Client: A methionine sits in the middle of this helical site, with a tryptophan and two leucines from a 92-residue minibinder gathered around it. The target is a bAvd-like domain-containing protein from Clostridium sp. CAG:245_30_32, possibly just one domain of it.

Target sequence: MPRTEKFNIGNEFKSVMYKTLENILYINKVEISKRMYYLNLIDALLSTQRVMLRLMVKNRWIDEKKFRVSMEMLYEIGKILGGLIKQYAKNNKK

Starting binder: DDDELEFLIKVARLATRTEKLLIYWDELIHEDYLKDPDGDEEYRIKRRERKEKFEEMIEEYKEMIKELKKKLDEEKKKREEKKKKKKKKKKR

Folding the sequences together gives this model.
Amino acid sequence: MPRTEKFNIGNEFKSVMYKTLENILYINKVEISKRMYYLNLIDALLSTQRVMLRLMVKNRWIDEKKFRVSMEMLYEIGKILGGLIKQYAKNNKK
Amino acid sequence: DDDELEFLIKVARLATRTEKLLIYWDELIHEDYLKDPDGDEEYRIKRRERKEKFEEMIEEYKEMIKELKKKLDEEKKKREEKKKKKKKKKKR
């Protein structure tokens, strides 16, 4: 049972990450006016990933090291996303 | 323009970082799932192919970032030269 649930939640986390990547790839293909929509979707997906990681470490489905490495990677992704949102706002207010 | 080039560089970096997280988690799931080796040769081949594709995409994004940074530097140089020409004109 624990191994089956661990496998399922891990695949669900990957699914959220695939969705995140898909939305990132749309940013370059859509009209500039539509970019904020995809940036907001990516932001929501990152929040979902952070919640999922906290649940996994709380239930001991991942150890503290795996949690920390993943959260650090998410922090870097979130930092870049924050910069993109700020830059979009700057570019489209002028 | 500079602002659009800077934006596109960040989008490429965002994609690269997201793919690195995917690769990390694909390795973690494989490690845990693991022990049914003889029954899942097709799974192992597909996983290897998927990982190789992600690594290729990361290299493509790295090359794209390099090219965009080069274009950004060229645009900055052009703007500096234009400012110098304007200063020379105004002296008279």
């Amino acid at each position: 049972m624990p191994r089956t649930e661990k496998f399922n939640i891990g695949n669900e986390f990957k699914s959220v990450m695939y969705k995140t990547l898909e939305n990132i790839l749309y940013i370059n293909k859509v009209e500039i006016s539509k970019r904020m929509y995809y940036l907001n979707l990516i932001d929501a997906l990152l929040s979902t990933q952070r919640v999922m990681l906290r649940l996994m470490v709380k239930n001991r489905w991942i150890d503290e090291k795996k949690f920390r490495v993943s959260m650090e990677m998410l922090y870097e992704i979130g930092k870049i996303l924050g910069g993109l949102i700020k830059q979009y706002a700057k570019n489209n207010k002028k | 323009d500079d602002d659009e080039l800077e934006f596109l560089i960040k989008v490429a970096r965002l994609a690269t970082r997201t793919e690195k997280l995917l690769i990390y988690w694909d390795e973690l799931i494989h490690e845990d799932y693991l022990k049914d080796p003889d029954g899942d040769e097709e799974y192992r081949i597909k996983r290897r192919e998927r990982k190789e594709k992600f690594e290729e995409m990361i290299e493509e994004y790295k090359e794209m970032i390099k090219e965009l940074k080069k274009k950004l530097d060229e645009e900055k140089k052009k703007r500096e030269e234009k400012k110098k020409k304007k200063k020379k004109k105004k002296k008279r």

Consultant: That is target Met17, and the binder's first helix runs across it. All structures and binding outcomes here are computed, and none comes from an experiment.

Client: What happens with binder Ala15 to Gly and Asp32 to Glu? Ala15 grazes target Leu21 and Ile24, while Asp32 has a salt bridge with target Lys6 and a backbone hydrogen bond to Arg3.

Consultant: The pair is predicted to be neutral, so the starting design remains the baseline. Glu32 rests against target Lys6 without the salt bridge, and a new one between binder Asp36 and target Arg3 may compensate.

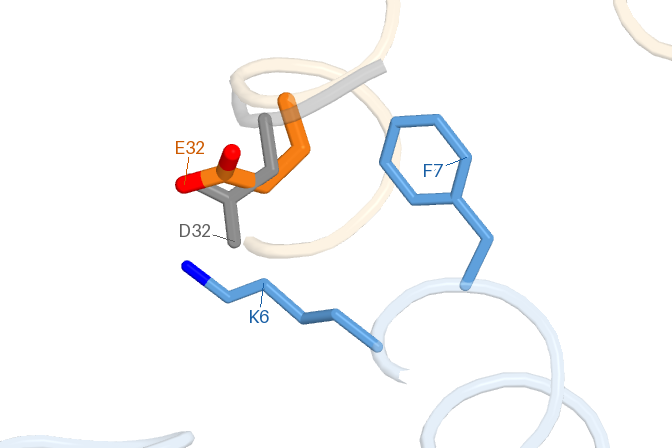
Asp32 to Glu beside target Lys6 and Phe7, with the old side chain gray, the new one orange and target residues blue. The close-ups each come from a single predicted structure, whose polar contacts are dashed; the text follows the consensus of the predictions, so the two can differ.

Client: How about binder Leu21 to Met, Leu28 to Met and Arg50 to Lys? Leu21 touches target Met17, Met73, Leu74 and Ile77, Leu28 touches Lys66, and Arg50 sits near the similarly charged Lys14.

Consultant: This variant scores level with the baseline and is dropped. Met21 trades target Ile77 for Phe13 and Ser70, Met28 keeps Lys66, and Lys50 brushes Tyr18. These conservative swaps probably offer equivalent packing.

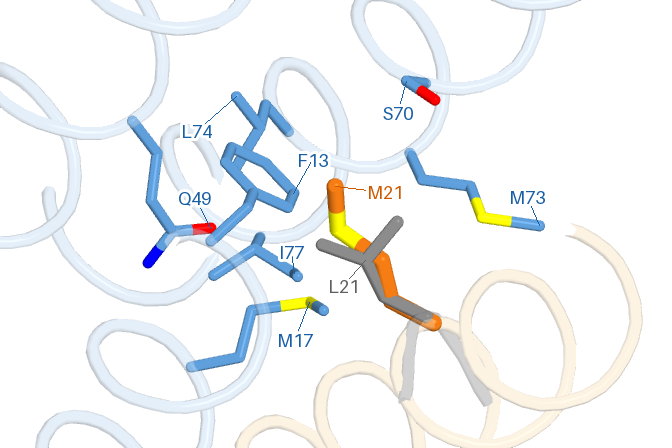
Leu21 to Met among target Phe13, Met17, Met73 and Leu74.

Client: And binder Leu22 to Thr with Phe54 to Leu? Both touch target Tyr18, and Leu22 also reaches Lys14 and Met17.

Consultant: The modelled interaction hardly changes, and the baseline stays. Thr22 loses target Lys14, but the smaller side chains keep the other partners, which may suffice.

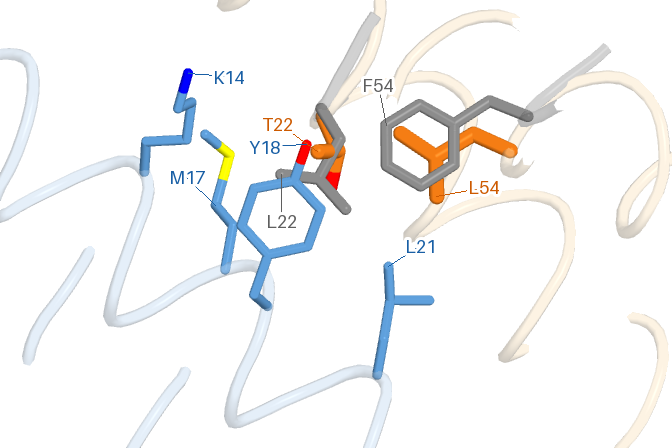
Leu22 to Thr and Phe54 to Leu near target Lys14, Met17 and Tyr18.

Client: What if binder Leu22 to Thr comes with Lys10 to Ile and Thr18 to Gln? Lys10 lies against target Leu84 and hydrogen-bonds to Gln87; Thr18 touches target Thr20, Leu21 and Ile24.

Consultant: That underperforms in silico and is discarded. Ile10 loses the bond to target Gln87, while Gln18 reaches Ile77 and bonds to Gln49. Burying its amide among hydrophobic residues may cost more than that bond returns, though the substitutions aren't separated.

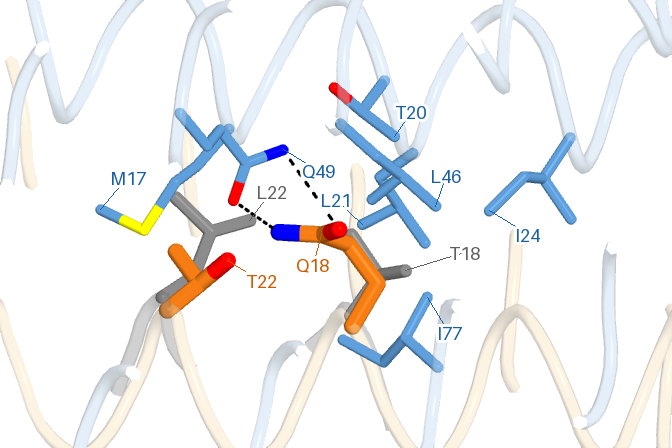
Thr18 to Gln and Leu22 to Thr near target Met17, Thr20, Ile24 and Gln49.

Client: What about binder Glu19 to Asp and Leu21 to Phe? Glu19 leans on target Leu21, and the binder's leucine sits among target Met17, Met73, Leu74 and Ile77.

Consultant: The modelled interaction gets stronger, making this the baseline. Phe21 keeps the leucine's partners and adds target Phe13 and Ser70, while Asp19 scarcely reaches the target. The ring plausibly fills this hydrophobic pocket better than leucine or flexible methionine, although Asp19 could contribute.

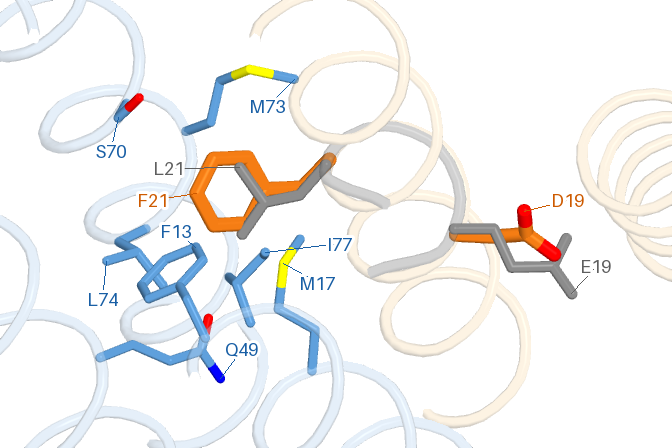
Leu21 to Phe and Glu19 to Asp, with target Phe13, Met17, Met73 and Ile77.

Client: How do binder Asp3 to Glu and Leu14 to Ile fare? Asp3 contacts target Gln87 and Asn91; Leu14 nestles among Ile24, Ile77, Ile80, Leu81 and Leu84.

Consultant: They are predicted to be neutral, and neither is kept. Ile14 loses target Ile77 and Leu84, perhaps offset by a hydrogen bond from Glu3 to target Asn91.

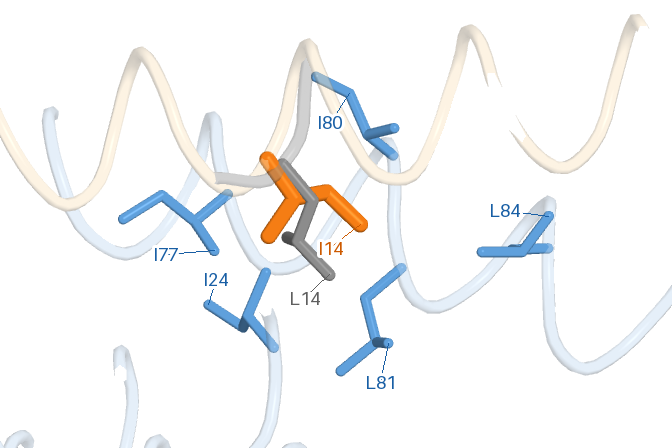
Leu14 to Ile among target Ile24, Ile77, Ile80, Leu81 and Leu84.

Client: And binder Arg17 to Gln with Ile29 to Glu? Arg17 forms a salt bridge with target Glu76 and touches Ile80; Ile29 touches Gly10.

Consultant: Binding is about as likely, by the model, so the baseline holds. Gln17 keeps only target Ile80. Glu29 gains a salt bridge with target Lys14 as binder Asp26 loses its own, apparently an even exchange.

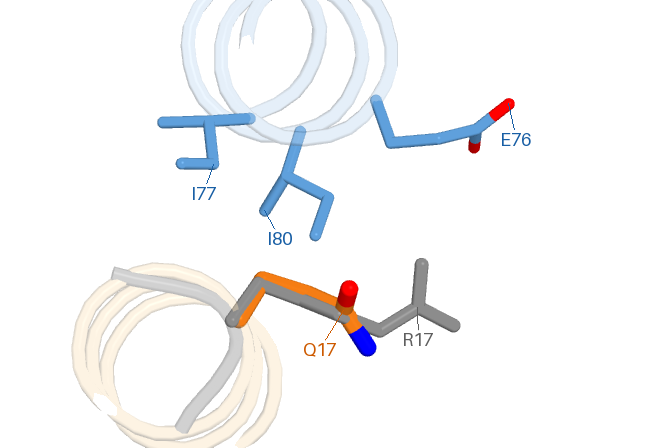
Arg17 to Gln beside target Glu76, Ile77 and Ile80.

Client: Take binder Thr18 to Gln, Phe21 to Leu and Tyr61 to Thr. Thr18 touches target Thr20, Leu21 and Ile24, Phe21 spans the pocket from Phe13 to Ile77, and Tyr61 touches Leu25.

Consultant: The variant scores below the baseline and is dropped. Gln18 again bonds to target Gln49, but the leucine misses Phe13 and Ile77, and Thr61 has no lasting contact. Lost packing and a buried amide could both be responsible.

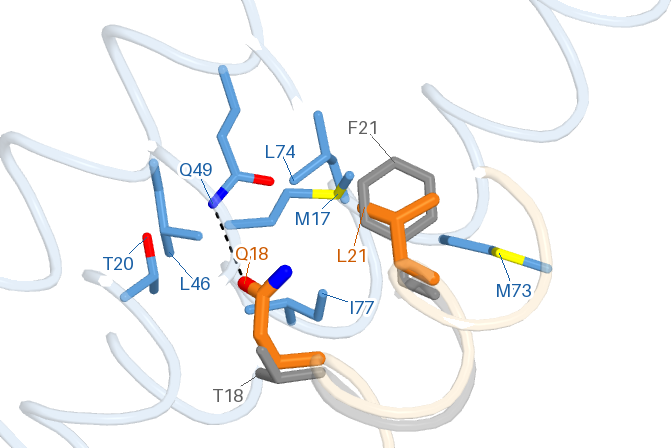
Phe21 to Leu and Thr18 to Gln near target Met17, Gln49, Leu74 and Ile77.

Client: What of binder Lys10 to Ile, Arg17 to Gln and Trp25 to Val? Lys10 bonds to target Gln87, and Arg17 pairs with Glu76. Trp25 contacts target Phe13, Met17, Leu53, Met56 and Ile62, and hydrogen-bonds to Ser70.

Consultant: Together they outperform the baseline in silico and are carried forward. Ile10 lies along target Gly83, Leu84 and Gln87, Gln17 keeps Ile80, and Val25 retains just Phe13 and Met17. Binder His30 gains a hydrogen bond to target Lys14. The helix may settle better without the bulky ring, but with so much lost, the contacts don't readily explain this.

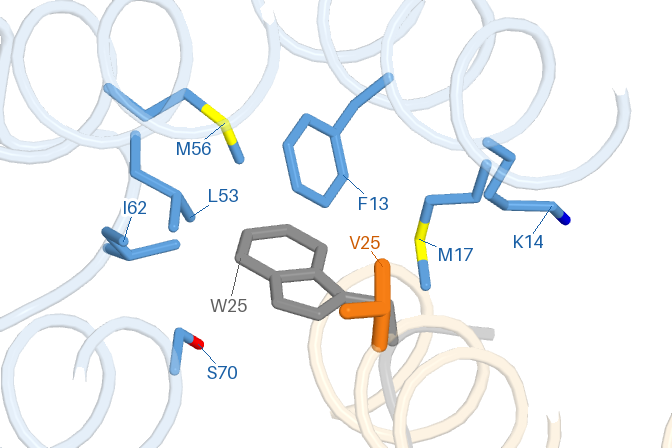
Trp25 to Val among target Phe13, Met17, Met56 and Ser70.

Client: How about binder Phe7 to Trp, Thr18 to Gln and Val25 to Gln? Phe7 touches target Ile27, Arg35, Leu84, Gln87 and Tyr88; Thr18 touches target Leu21 and Ile24, and Val25 meets Phe13 and Met17.

Consultant: The combination is predicted to be deleterious and isn't kept. Trp7 hydrogen-bonds to target Asn28, Gln18 to the Met17 backbone and Gln25 to Ser70. Those bonds may not repay the cost of stripping water from the glutamines.

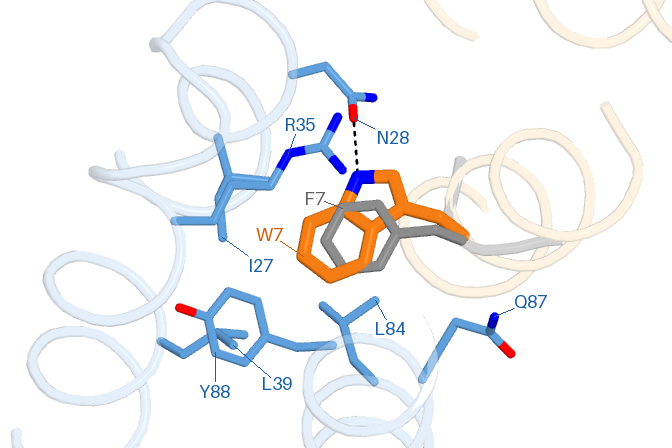
Phe7 to Trp near target Ile27, Asn28, Arg35 and Tyr88.

Client: And binder Val11 to Asn with Leu22 to Phe? Val11 touches target Leu84, and Leu22 touches Met17 and Tyr18.

Consultant: This variant is more likely to bind, by the model, and becomes the baseline. Asn11 keeps target Leu84 while hydrogen-bonding to Asn28 and the Ile24 backbone. Phe22 covers target Lys14, Met17 and Tyr18. The well-partnered amide, the broader ring or both could account for it.

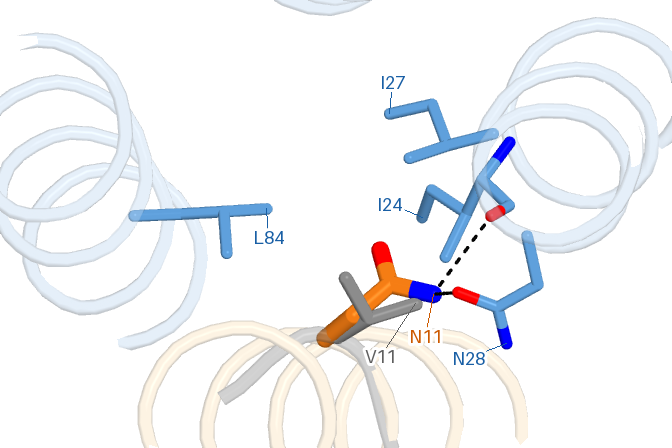
Val11 to Asn beside target Ile24, Ile27, Asn28 and Leu84.

Client: What do binder Arg13 to His and His30 to Glu do? Arg13 only skims target Ile80, while His30 rests on Lys14 and hydrogen-bonds to it.

Consultant: The modelled interaction gets weaker, so the baseline stands. His13 is just as peripheral, and Glu30 finds no stable partner despite its favorable charge. Losing the hold on target Lys14 seems the likelier cause.

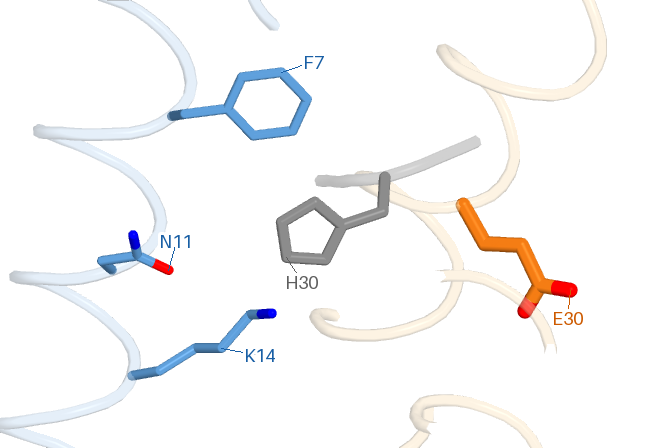
His30 to Glu near target Phe7, Asn11 and Lys14.

Client: Consider binder Glu6 to Lys and Glu80 to Lys. Glu6 touches target Gln87, and Glu80 has no consistent contact.

Consultant: They score about even with the baseline and aren't adopted. Lys6 keeps target Gln87 but approaches Lys90, and Lys80 stays unengaged. Water probably screens the repulsion at this edge.

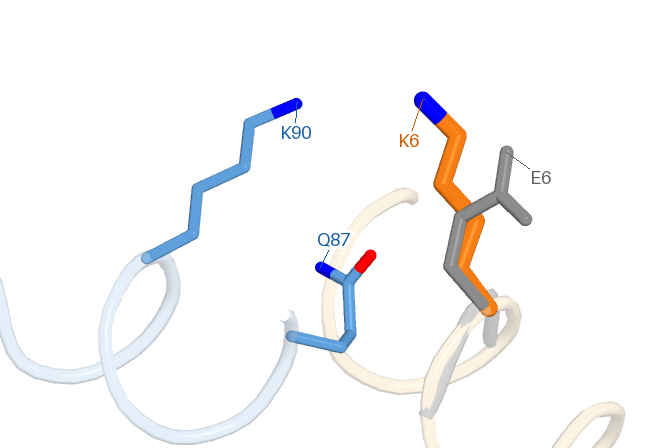
Glu6 to Lys beside target Gln87 and Lys90.

Client: What if binder Glu6 to Lys comes with Ile29 to Glu and Arg50 to Met? Ile29 now touches target Gly10, Phe13 and Met56, and Arg50 remains near Lys14.

Consultant: That scores far below the baseline and is rejected. Lys6 keeps target Gln87, Met50 meets Tyr18, and Glu29 swaps its packing for a salt bridge with Lys14. Glu29 is tolerated in the earlier variant containing Trp25, so Ile29 may matter more once it covers surface the tryptophan has vacated.

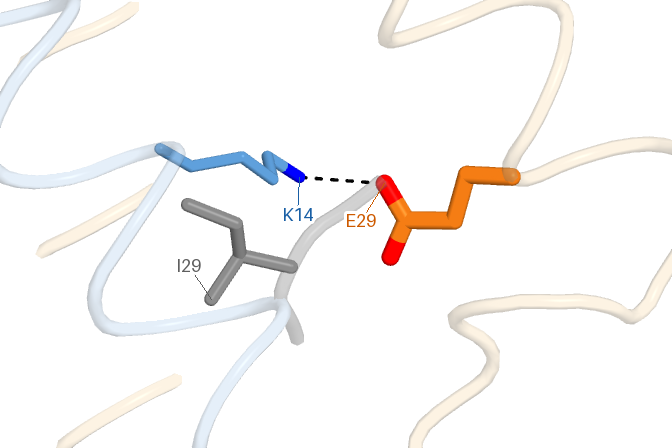
Ile29 to Glu near target Lys14, with the old binder overlaid on the new pose.

Client: And binder Thr18 to Gln with Asp26 to Leu? Thr18 touches target Leu21 and Ile24, and Asp26 has a salt bridge with Lys14.

Consultant: Binding becomes less likely, by the model, and neither is kept. Gln18 adds target Thr20 but no hydrogen bond. Leu26 merely touches target Lys14, and binder His30 lets go of it. An unsatisfied amide or the lysine's lost partners could explain the decline.

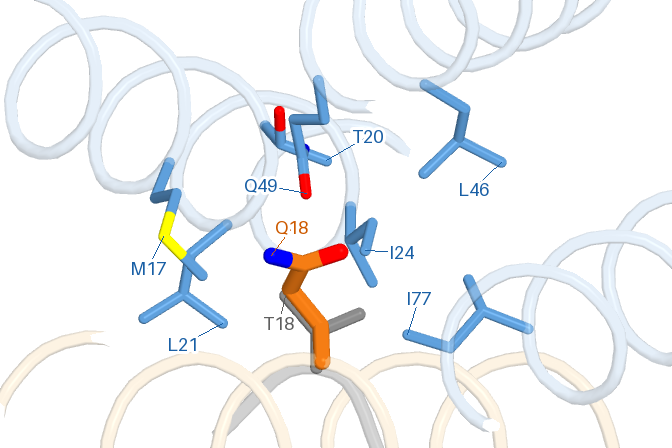
Thr18 to Gln among target Thr20, Leu21, Ile24 and Gln49.

Client: How about binder Asp19 to Met and Arg50 to Met? Asp19 touches target Leu21, and Arg50 sits by Lys14.

Consultant: The predicted effect is neutral, leaving the baseline in place. Met19 keeps target Leu21, and Met50 grazes Tyr18. Binder Arg47 now approaches target Lys14, perhaps replacing one repulsion with another.

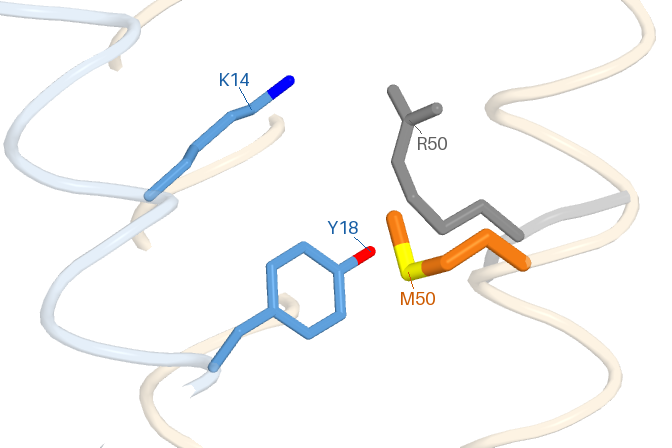
Arg50 to Met near target Lys14 and Tyr18.

Client: Which design comes out best overall?

Consultant: The one carrying Lys10 to Ile, Val11 to Asn, Arg17 to Gln, Glu19 to Asp, Leu21 to Phe, Leu22 to Phe and Trp25 to Val. It far outperforms the start in silico, with a confidently predicted interface.

Its sequence: DDDELEFLIINARLATQTDKFFIYVDELIHEDYLKDPDGDEEYRIKRRERKEKFEEMIEEYKEMIKELKKKLDEEKKKREEKKKKKKKKKKR

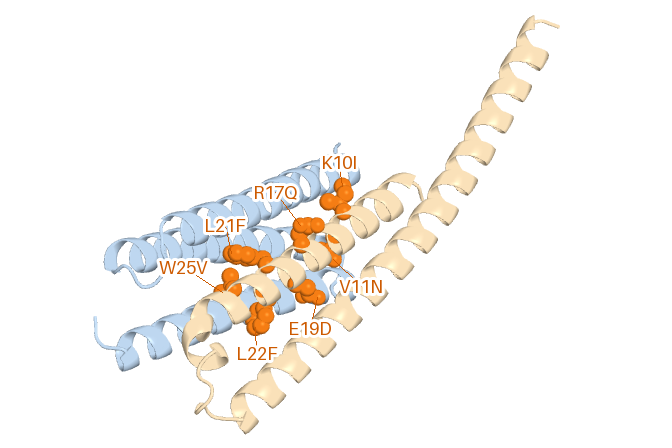
The whole final complex, with the target pale blue, the binder pale orange and side chains that differ from the start as orange spheres.

Client: So what does this target want from a binder?

Consultant: The predictions favor a helix with a hydrophobic face. Binder Phe7, Ile10 and Leu14 cover the region around target Ile80 and Leu84, while aromatic Phe21 and Phe22 and aliphatic Val25 and Ile29 cover target Met17 and Phe13. Polar side chains suit places with ready partners: binder Asn11 at target Asn28, and binder Asp26 and His30 at target Lys14. Because substitutions come in groups, individual credit remains an inference.

They also favor keeping binder Thr18, since every variant with glutamine there underperforms, even with new hydrogen bonds. They argue against glutamate at binder position 30, or at 29 once position 25 is small, and against assuming that a new polar bond will repay lost hydrophobic packing.